Researcher: An arginine on a loop of our target, bacterial arsenate reductase, sits against the starting nanobody's CDR2 loop. Here are both chains.

Target: MSDITIYHNPRCSKSRATLALLQERGVSPAIVLYLDDPPDARELTDLLRKLGMRATQLVRRGEADYKAGGLDRESSDEQVLAAMAKHPKLIERPIVVRGERAVLGRPPENVLALLGE

Starting nanobody: QVQLQESGGGLVQAGGSLRLSCAASGRTSSIQNVGWFRQAPGKEREFVAAIFLSDGYTNYADSVKGRFTISRDNAKNTVYLQMNSLKPEDTAVYYCAARLAEIIGGPYAYWGQGTQVTVSS

Predicted structure:
């Protein structure tokens, strides 16, 4: 197992492209199918720290669960975090983690910053 | 374009304190957050702390919580890392890095040259 993990959705083109790029570089990442095995609030907090992102930046606002969960542009980071833990479809993907660093694979090439350093 | 320059590294005894500075120049209004990273010989570069420049929100690696404090002086375009209760395992080259507001979820795009911190027992 490599020291790289990808939070992956096989139905997402950016997630597939990011995984493919890692594999082209000889990396066999641990794959988390986060819709089947969702991160809890503590794991999401750690991911946001590693990403250097706020919860309001990671959430997918276009998902039905966003409005159905009562979220809007005035929602706090705490409210958004709780919603993503409860409704993992709200989590933007893919997230690629190496140790204490992470990037969002949008575009997929962001993952290259985790390699070789 | 953003340029970063670290200063304040040096040799210090265990239990001591040191303050690092990261001076930013260029398009400083494009910076979302500044992070400190460190790399010990033979180890991978690791995250230490970060601060969001707009509202001062901070986060820390578990290994430094309670001992290190990151802060900012927006008027000087400078971010500081106050390192207290230093331990030999804090010995590393410390780098500051900037993540741009325009690339959400992207990597730290600009890096300083690094400053050596050595903690003797």

How do they meet?

Modeller: All structures and binding effects here are predicted by computation, not measured in a laboratory. Numbering is sequential along each chain, not an antibody scheme. That arginine, the target's Arg54, touches the binder's Phe52, Asp55 and Tyr57. CDR1 reaches the target's Gly52 and Gln57, while CDR3 meets its Leu51 and the strand carrying Val103 and Leu104.

Researcher: Mutations are always in the binder, and each trial is compared with the baseline, the best design so far. What does G106R in CDR3 do?

Modeller: The predicted effect is negative. The binder's Gly106 only grazes the target's Val103 and Asn110, and with arginine there is no reliable pose. A long, charged side chain may suit this partly nonpolar spot poorly.

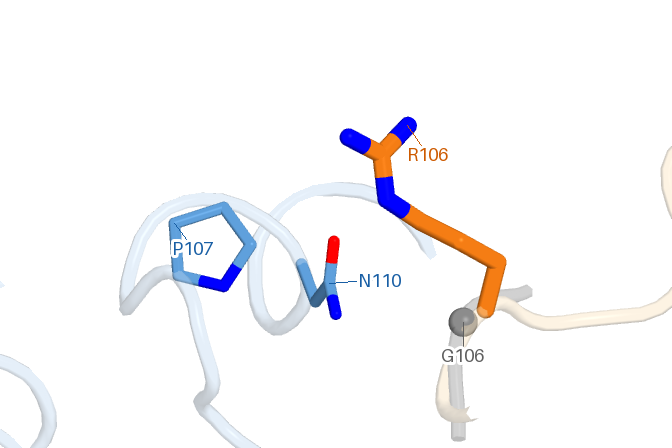
G106R near the target's Pro107 and Asn110, with the old residue gray, the new one orange and the target's residues blue. The close-ups each come from a single predicted structure, whose polar contacts are dashed; only those that persist from model to model count as bonds in the text.

Researcher: And F52Y+D55E+I104L?

Modeller: Strongly negative, by prediction. The binder's Phe52 lies against the target's Met53 and Arg54, Asp55 forms a salt bridge with that arginine, and Ile104 in CDR3 makes only light contact. The mutations add a hydroxyl, lengthen the acid and move a branch. Though conservative, together they leave the placement uncertain, and none can be singled out.

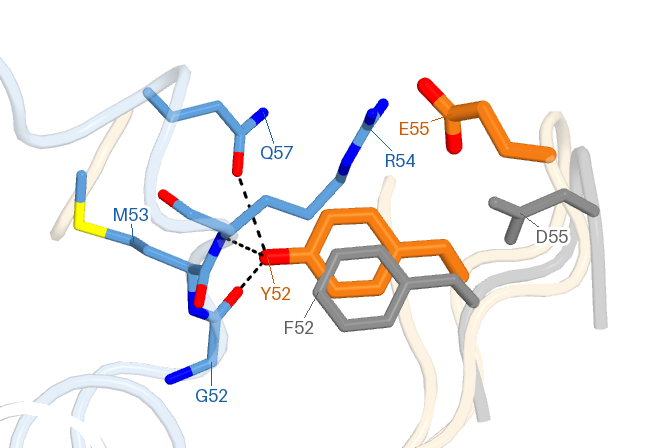
F52Y and D55E beside the target's Gly52, Met53, Arg54 and Gln57.

Researcher: What about Y57Q alone?

Modeller: It has a large negative predicted effect. The binder's Tyr57 rests on the target's Arg54, and with glutamine no convincing complex emerges. An aromatic ring offers arginine a broad, electron-rich face, which a flexible amide probably cannot replace.

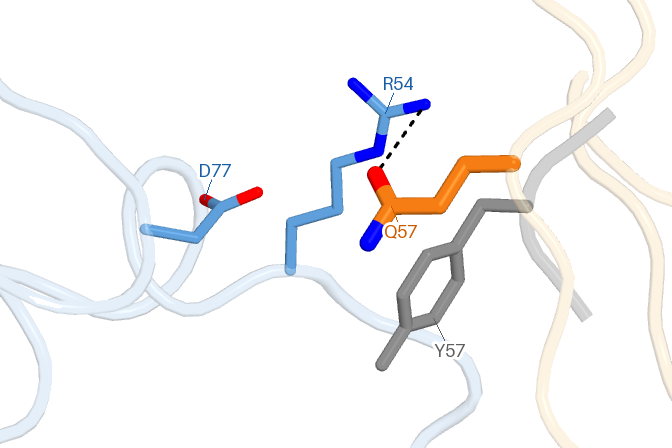
Y57Q with the target's Arg54 and Asp77.

Researcher: How does N33Q fare in CDR1?

Modeller: The predicted effect is neutral, so the baseline stays. The binder's Asn33 hydrogen-bonds to the backbone of the target's Gly52, whereas the longer glutamine merely brushes it. The binder's Arg99 gains a bond to the backbone of the target's Lys50, which may compensate.

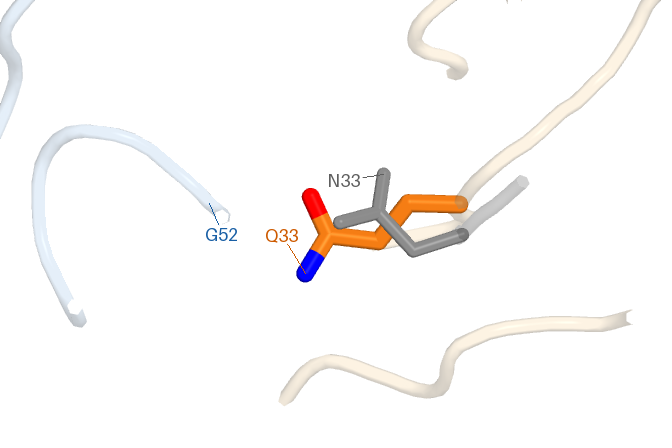
N33Q next to the target's Gly52.

Researcher: What happens with R99H in CDR3?

Modeller: Here the predicted effect is positive, and His99 enters the baseline. Like the arginine, it hydrogen-bonds to the backbone of the target's Leu51, and the binder's Gln32 gains a bond to the backbone of the target's Gly52. A compact, mostly neutral donor may fit this arginine- and lysine-rich region better.

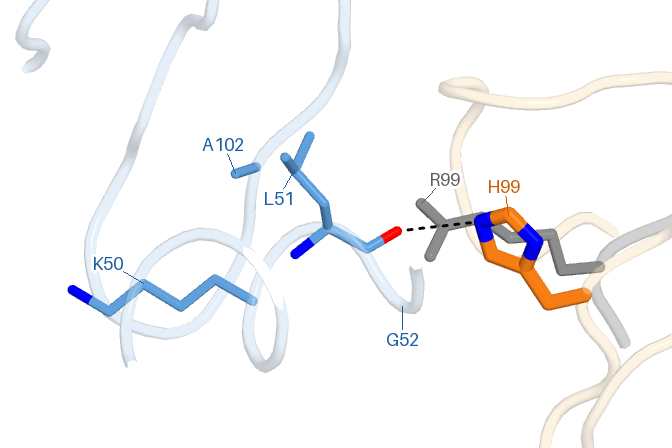
R99H among the target's Lys50, Leu51, Gly52 and Ala102.

Researcher: And Q32L+N33G+F52M?

Modeller: The prediction is sharply negative. The binder's Gln32 and Asn33 both bond to the backbone of the target's Gly52, and Gln32 also to its Gln57. Leucine and glycine have no side-chain groups for such bonds, and methionine replaces the ring against the target's Met53 and Arg54. Any of these could explain why the docking becomes unreliable.

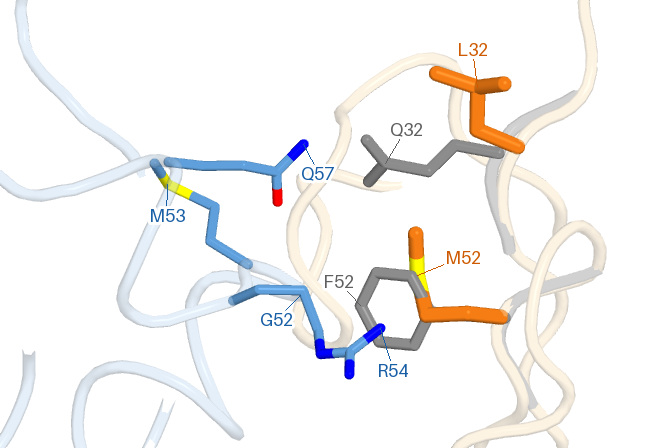
F52M and Q32L laid onto the earlier design's pose, near the target's Gly52, Met53, Arg54 and Gln57.

Researcher: What does F52Y+D55W+G105F give?

Modeller: A large negative effect is predicted, with no trustworthy pose. Tryptophan removes the acid paired with the target's Arg54, and the neighbouring ring gains a hydroxyl. Phenylalanine adds bulk at the binder's Gly105, which shares a backbone hydrogen bond with the target's Leu104. Losing the salt bridge is a plausible cause, but it is not isolated.

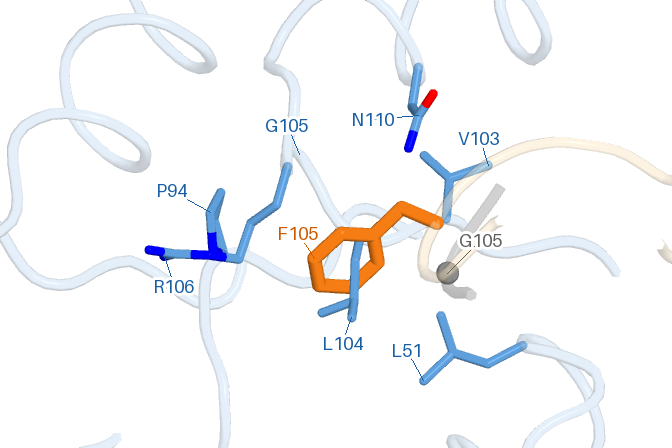
G105F laid onto the earlier design's pose, near the target's Val103, Leu104, Arg106 and Asn110.

Researcher: How about Q32N+N59D+G105Y?

Modeller: The predicted effect is positive, and all three are carried forward. The binder's Tyr105 keeps the backbone bond and adds packing against the target's Met53, Leu104 and Arg106. In CDR2, Asp59 forms a salt bridge with the target's Arg49, where asparagine has no steady contact in the baseline. The binder's Asn32 retains the bond to the target's Gly52 but drops the one to its Gln57. Both the ring and the charge pairing could contribute.

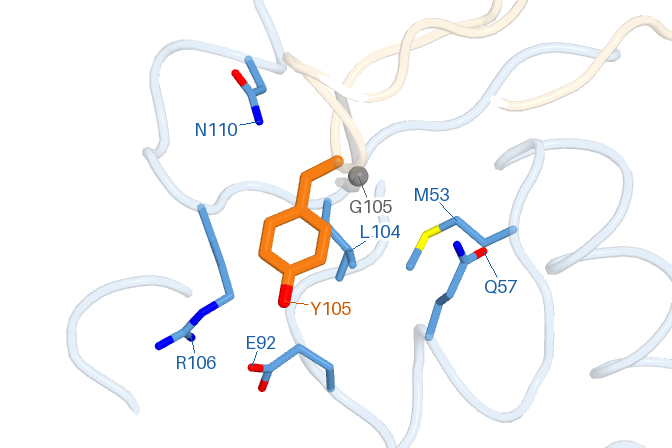
G105Y beside the target's Met53, Leu104 and Arg106.

Researcher: What does N33Q do on this baseline?

Modeller: This time its predicted effect is strongly negative. The binder's Asn33 still bonds to the backbone of the target's Gly52, and glutamine leaves the pose in doubt. Perhaps the earlier tolerance depends on the binder's Arg99, now replaced, though other positions differ too. The same mutation can behave differently as its surroundings change.

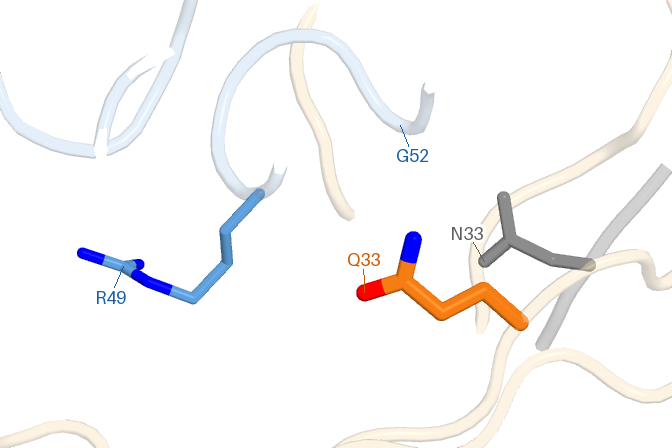
N33Q with the target's Arg49 and Gly52.

Researcher: And P107F in CDR3?

Modeller: Heavily negative in the prediction. The binder's Pro107 nestles against the target's Val103 and Ala113, while the phenylalanine variant cannot be placed with confidence. Both residues are nonpolar, so proline's compactness or its constraint on the loop probably matters.

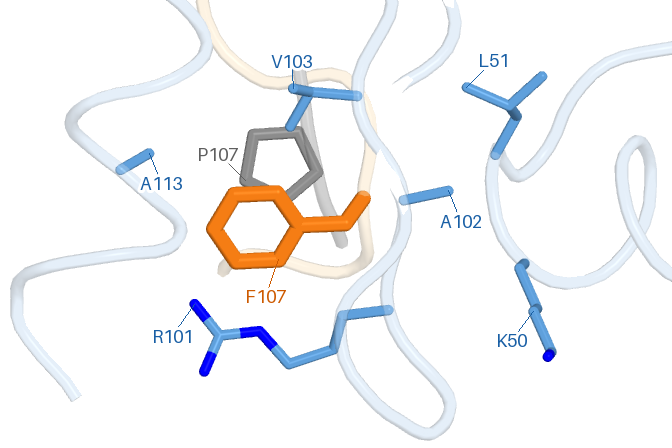
P107F near the target's Leu51, Ala102, Val103 and Ala113.

Researcher: What comes of Y57D+H99F?

Modeller: A large negative predicted effect, without a dependable complex. Aspartate could pair with the target's Arg54, but it sacrifices the ring lying against it. Phenylalanine cannot make histidine's hydrogen bond to the backbone of the target's Leu51. Either loss might be enough.

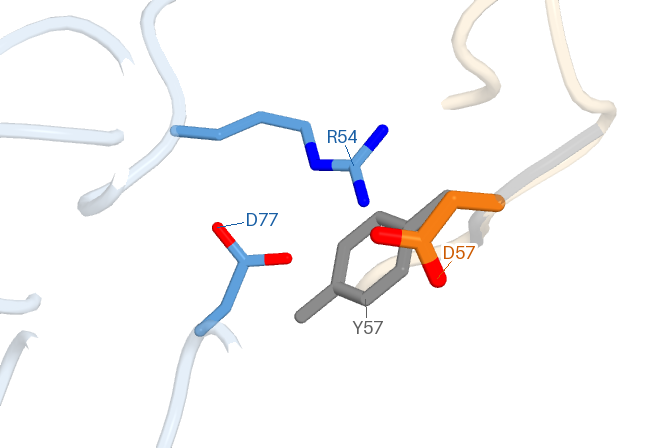
Y57D laid onto the earlier design's pose, with the target's Arg54 and Asp77.

Researcher: How does G106P turn out?

Modeller: The predicted effect is negative by a wide margin. The binder's Gly106 only skims the target's Leu51, Ala102, Val103 and Asn110, so lost contacts hardly explain the unresolved pose. Proline may force a backbone shape that disturbs the neighbouring CDR3 residues.

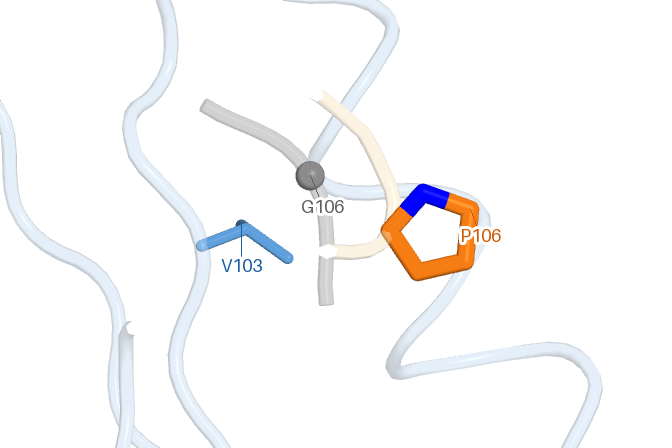
G106P beside the target's Val103.

Researcher: And D59Y+G106I?

Modeller: This pair is predicted to have a positive effect and joins the baseline. The binder's Tyr59 gives up the salt bridge, but packs against the target's Leu48 and Arg49 and bonds to its Met53 backbone. Ile106 settles against the target's Asn110, and the binder's Pro107 gains contact with the target's Leu51 and Ala102. The binder's His99 shifts its backbone partner from the target's Leu51 to Gly52, while its Asn32 and Tyr60 each lose a hydrogen bond. This trial alone cannot divide the credit.

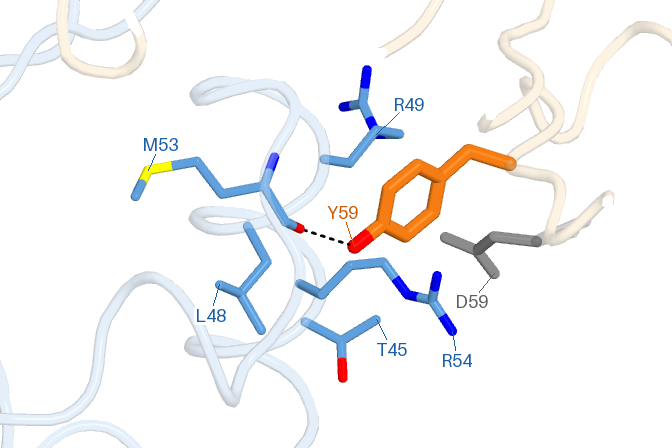
D59Y among the target's Thr45, Leu48, Arg49, Met53 and Arg54.

Researcher: What if Y59D puts the aspartate back?

Modeller: The predicted effect is positive, and Asp59 is kept. The salt bridge to the target's Arg49 returns, as does the bond from the binder's Tyr60 backbone to that residue. Charge pairing appears to be worth more here than tyrosine's packing. This baseline also differs from the one before D59Y+G106I only by Ile106, so the isoleucine is beneficial in its own right.

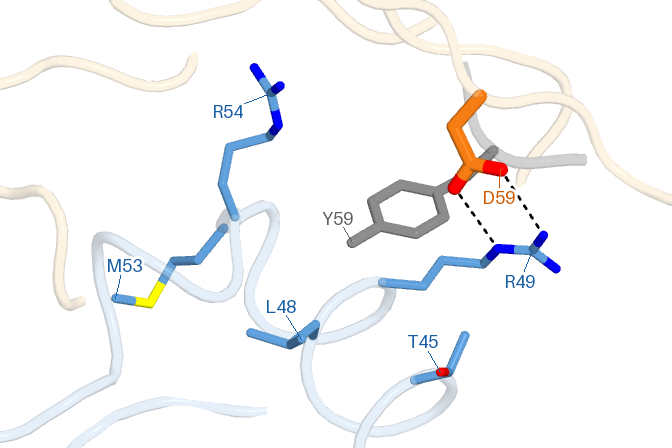
Y59D among the target's Thr45, Leu48, Arg49, Met53 and Arg54.

Researcher: What about Y105W+I106T?

Modeller: The predictions show a large negative effect and no clear docking. Tryptophan enlarges the ring fitted against the target's Met53, Leu104 and Arg106, while threonine puts a smaller, more polar group by its Asn110. Crowding or lost packing could be responsible.

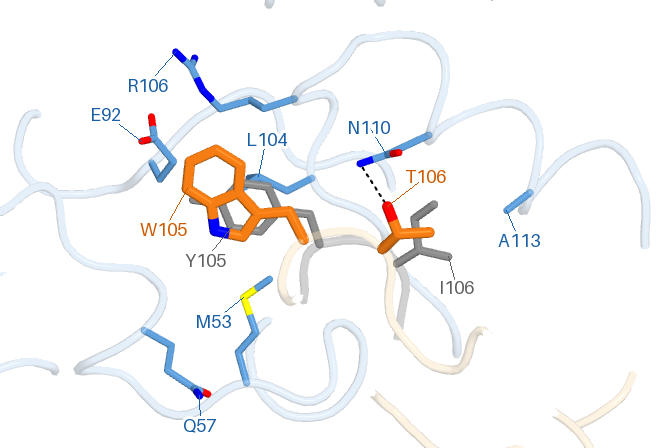
Y105W and I106T near the target's Met53, Leu104, Arg106 and Asn110.

Researcher: And N32S?

Modeller: Essentially no effect is predicted, and the baseline keeps Asn32. That asparagine now hydrogen-bonds to the target's Gln57, which the shorter serine scarcely reaches. The binder's Phe52 also loses contact with the target's Gly52. Neither interaction seems decisive.

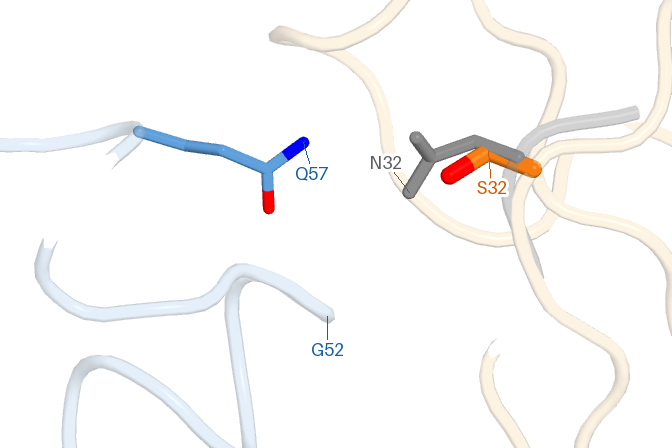
N32S with the target's Gly52 and Gln57.

Researcher: What does Y57N+P107Q+Y108D do?

Modeller: Its predicted effect is severely negative. The binder loses the rings against the target's Arg54 and Gly52, along with the proline against its Leu51, Ala102 and Val103. Polar replacements probably cover these surfaces poorly, and no credible pose remains, though their separate effects are unknown.

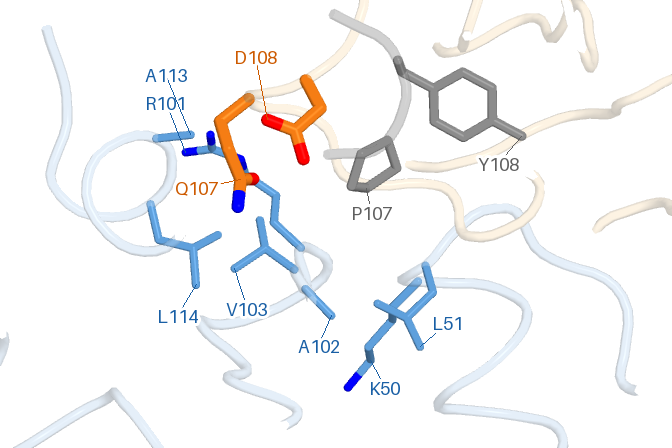
P107Q and Y108D laid onto the earlier design's pose, near the target's Leu51, Ala102 and Val103.

Researcher: How does D55Y+I104G compare?

Modeller: It is strongly negative as modelled, with the complex left uncertain. Tyrosine removes the charge facing the target's Arg54. The binder's Ile104 only lightly touches the target's Leu51, Met53 and Gln57, but glycine could loosen CDR3, so the salt bridge may not be the whole explanation.

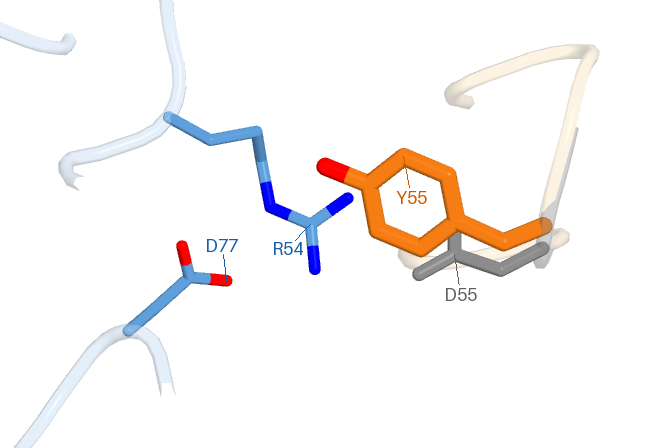
D55Y laid onto the earlier design's pose, with the target's Arg54 and Asp77.

Researcher: And D55E+P107K?

Modeller: A large negative effect is predicted, and the binder has no well-defined position. Glutamate keeps the charge facing the target's Arg54 but changes its reach. Lysine brings a flexible, charged chain to the target's nonpolar Leu51, Ala102 and Val103. Either could be at fault.

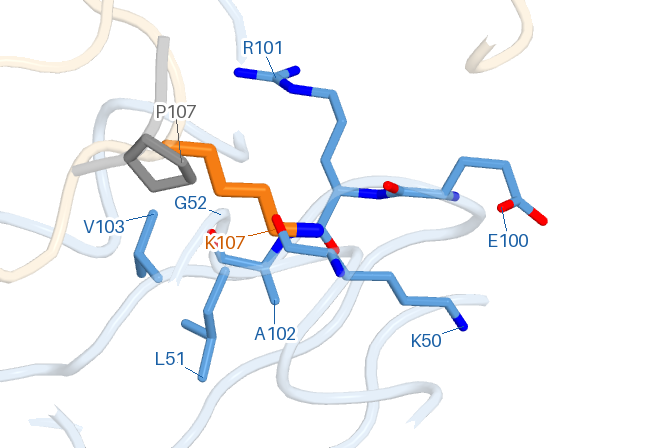
P107K laid onto the earlier design's pose, near the target's Lys50, Leu51, Ala102 and Val103.

Researcher: Which design comes out best overall?

Modeller: The one carrying Q32N+N59D+R99H+G105Y+G106I. Its predicted binding is far better than the starting design's, and its interface is modelled with confidence.

Final nanobody: QVQLQESGGGLVQAGGSLRLSCAASGRTSSINNVGWFRQAPGKEREFVAAIFLSDGYTDYADSVKGRFTISRDNAKNTVYLQMNSLKPEDTAVYYCAAHLAEIIYIPYAYWGQGTQVTVSS

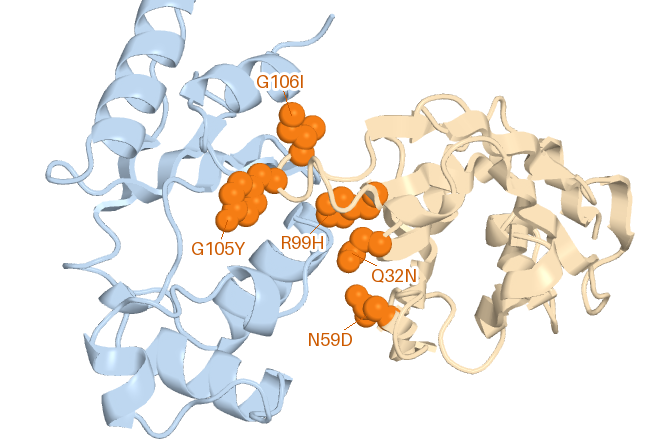
The whole final complex, with the target pale blue, the binder pale orange and side chains that differ from the start as orange spheres.

Researcher: What does this target want from a binder?

Modeller: The predictions favor acids facing its loop and helix arginines: the binder's Asp55 at Arg54 and Asp59 at Arg49. The binder's Tyr57 and Phe52 supply aromatic faces around the former, while its Asn33 and His99 offer compact hydrogen-bonding groups to the backbone of the target's Gly52. In CDR3, they favor Tyr105 against the target's Met53, Leu104 and Arg106, Ile106 against its Asn110, and Pro107 on its nonpolar strand patch. Binder position 32 accepts asparagine or serine.

They argue against glutamine at binder position 57, arginine or proline at 106, phenylalanine at 107, and lengthening Asn33 once the rest is in place. Replacing the binder's Phe52 or Asp55 also looks risky, although that evidence comes only from combined mutations.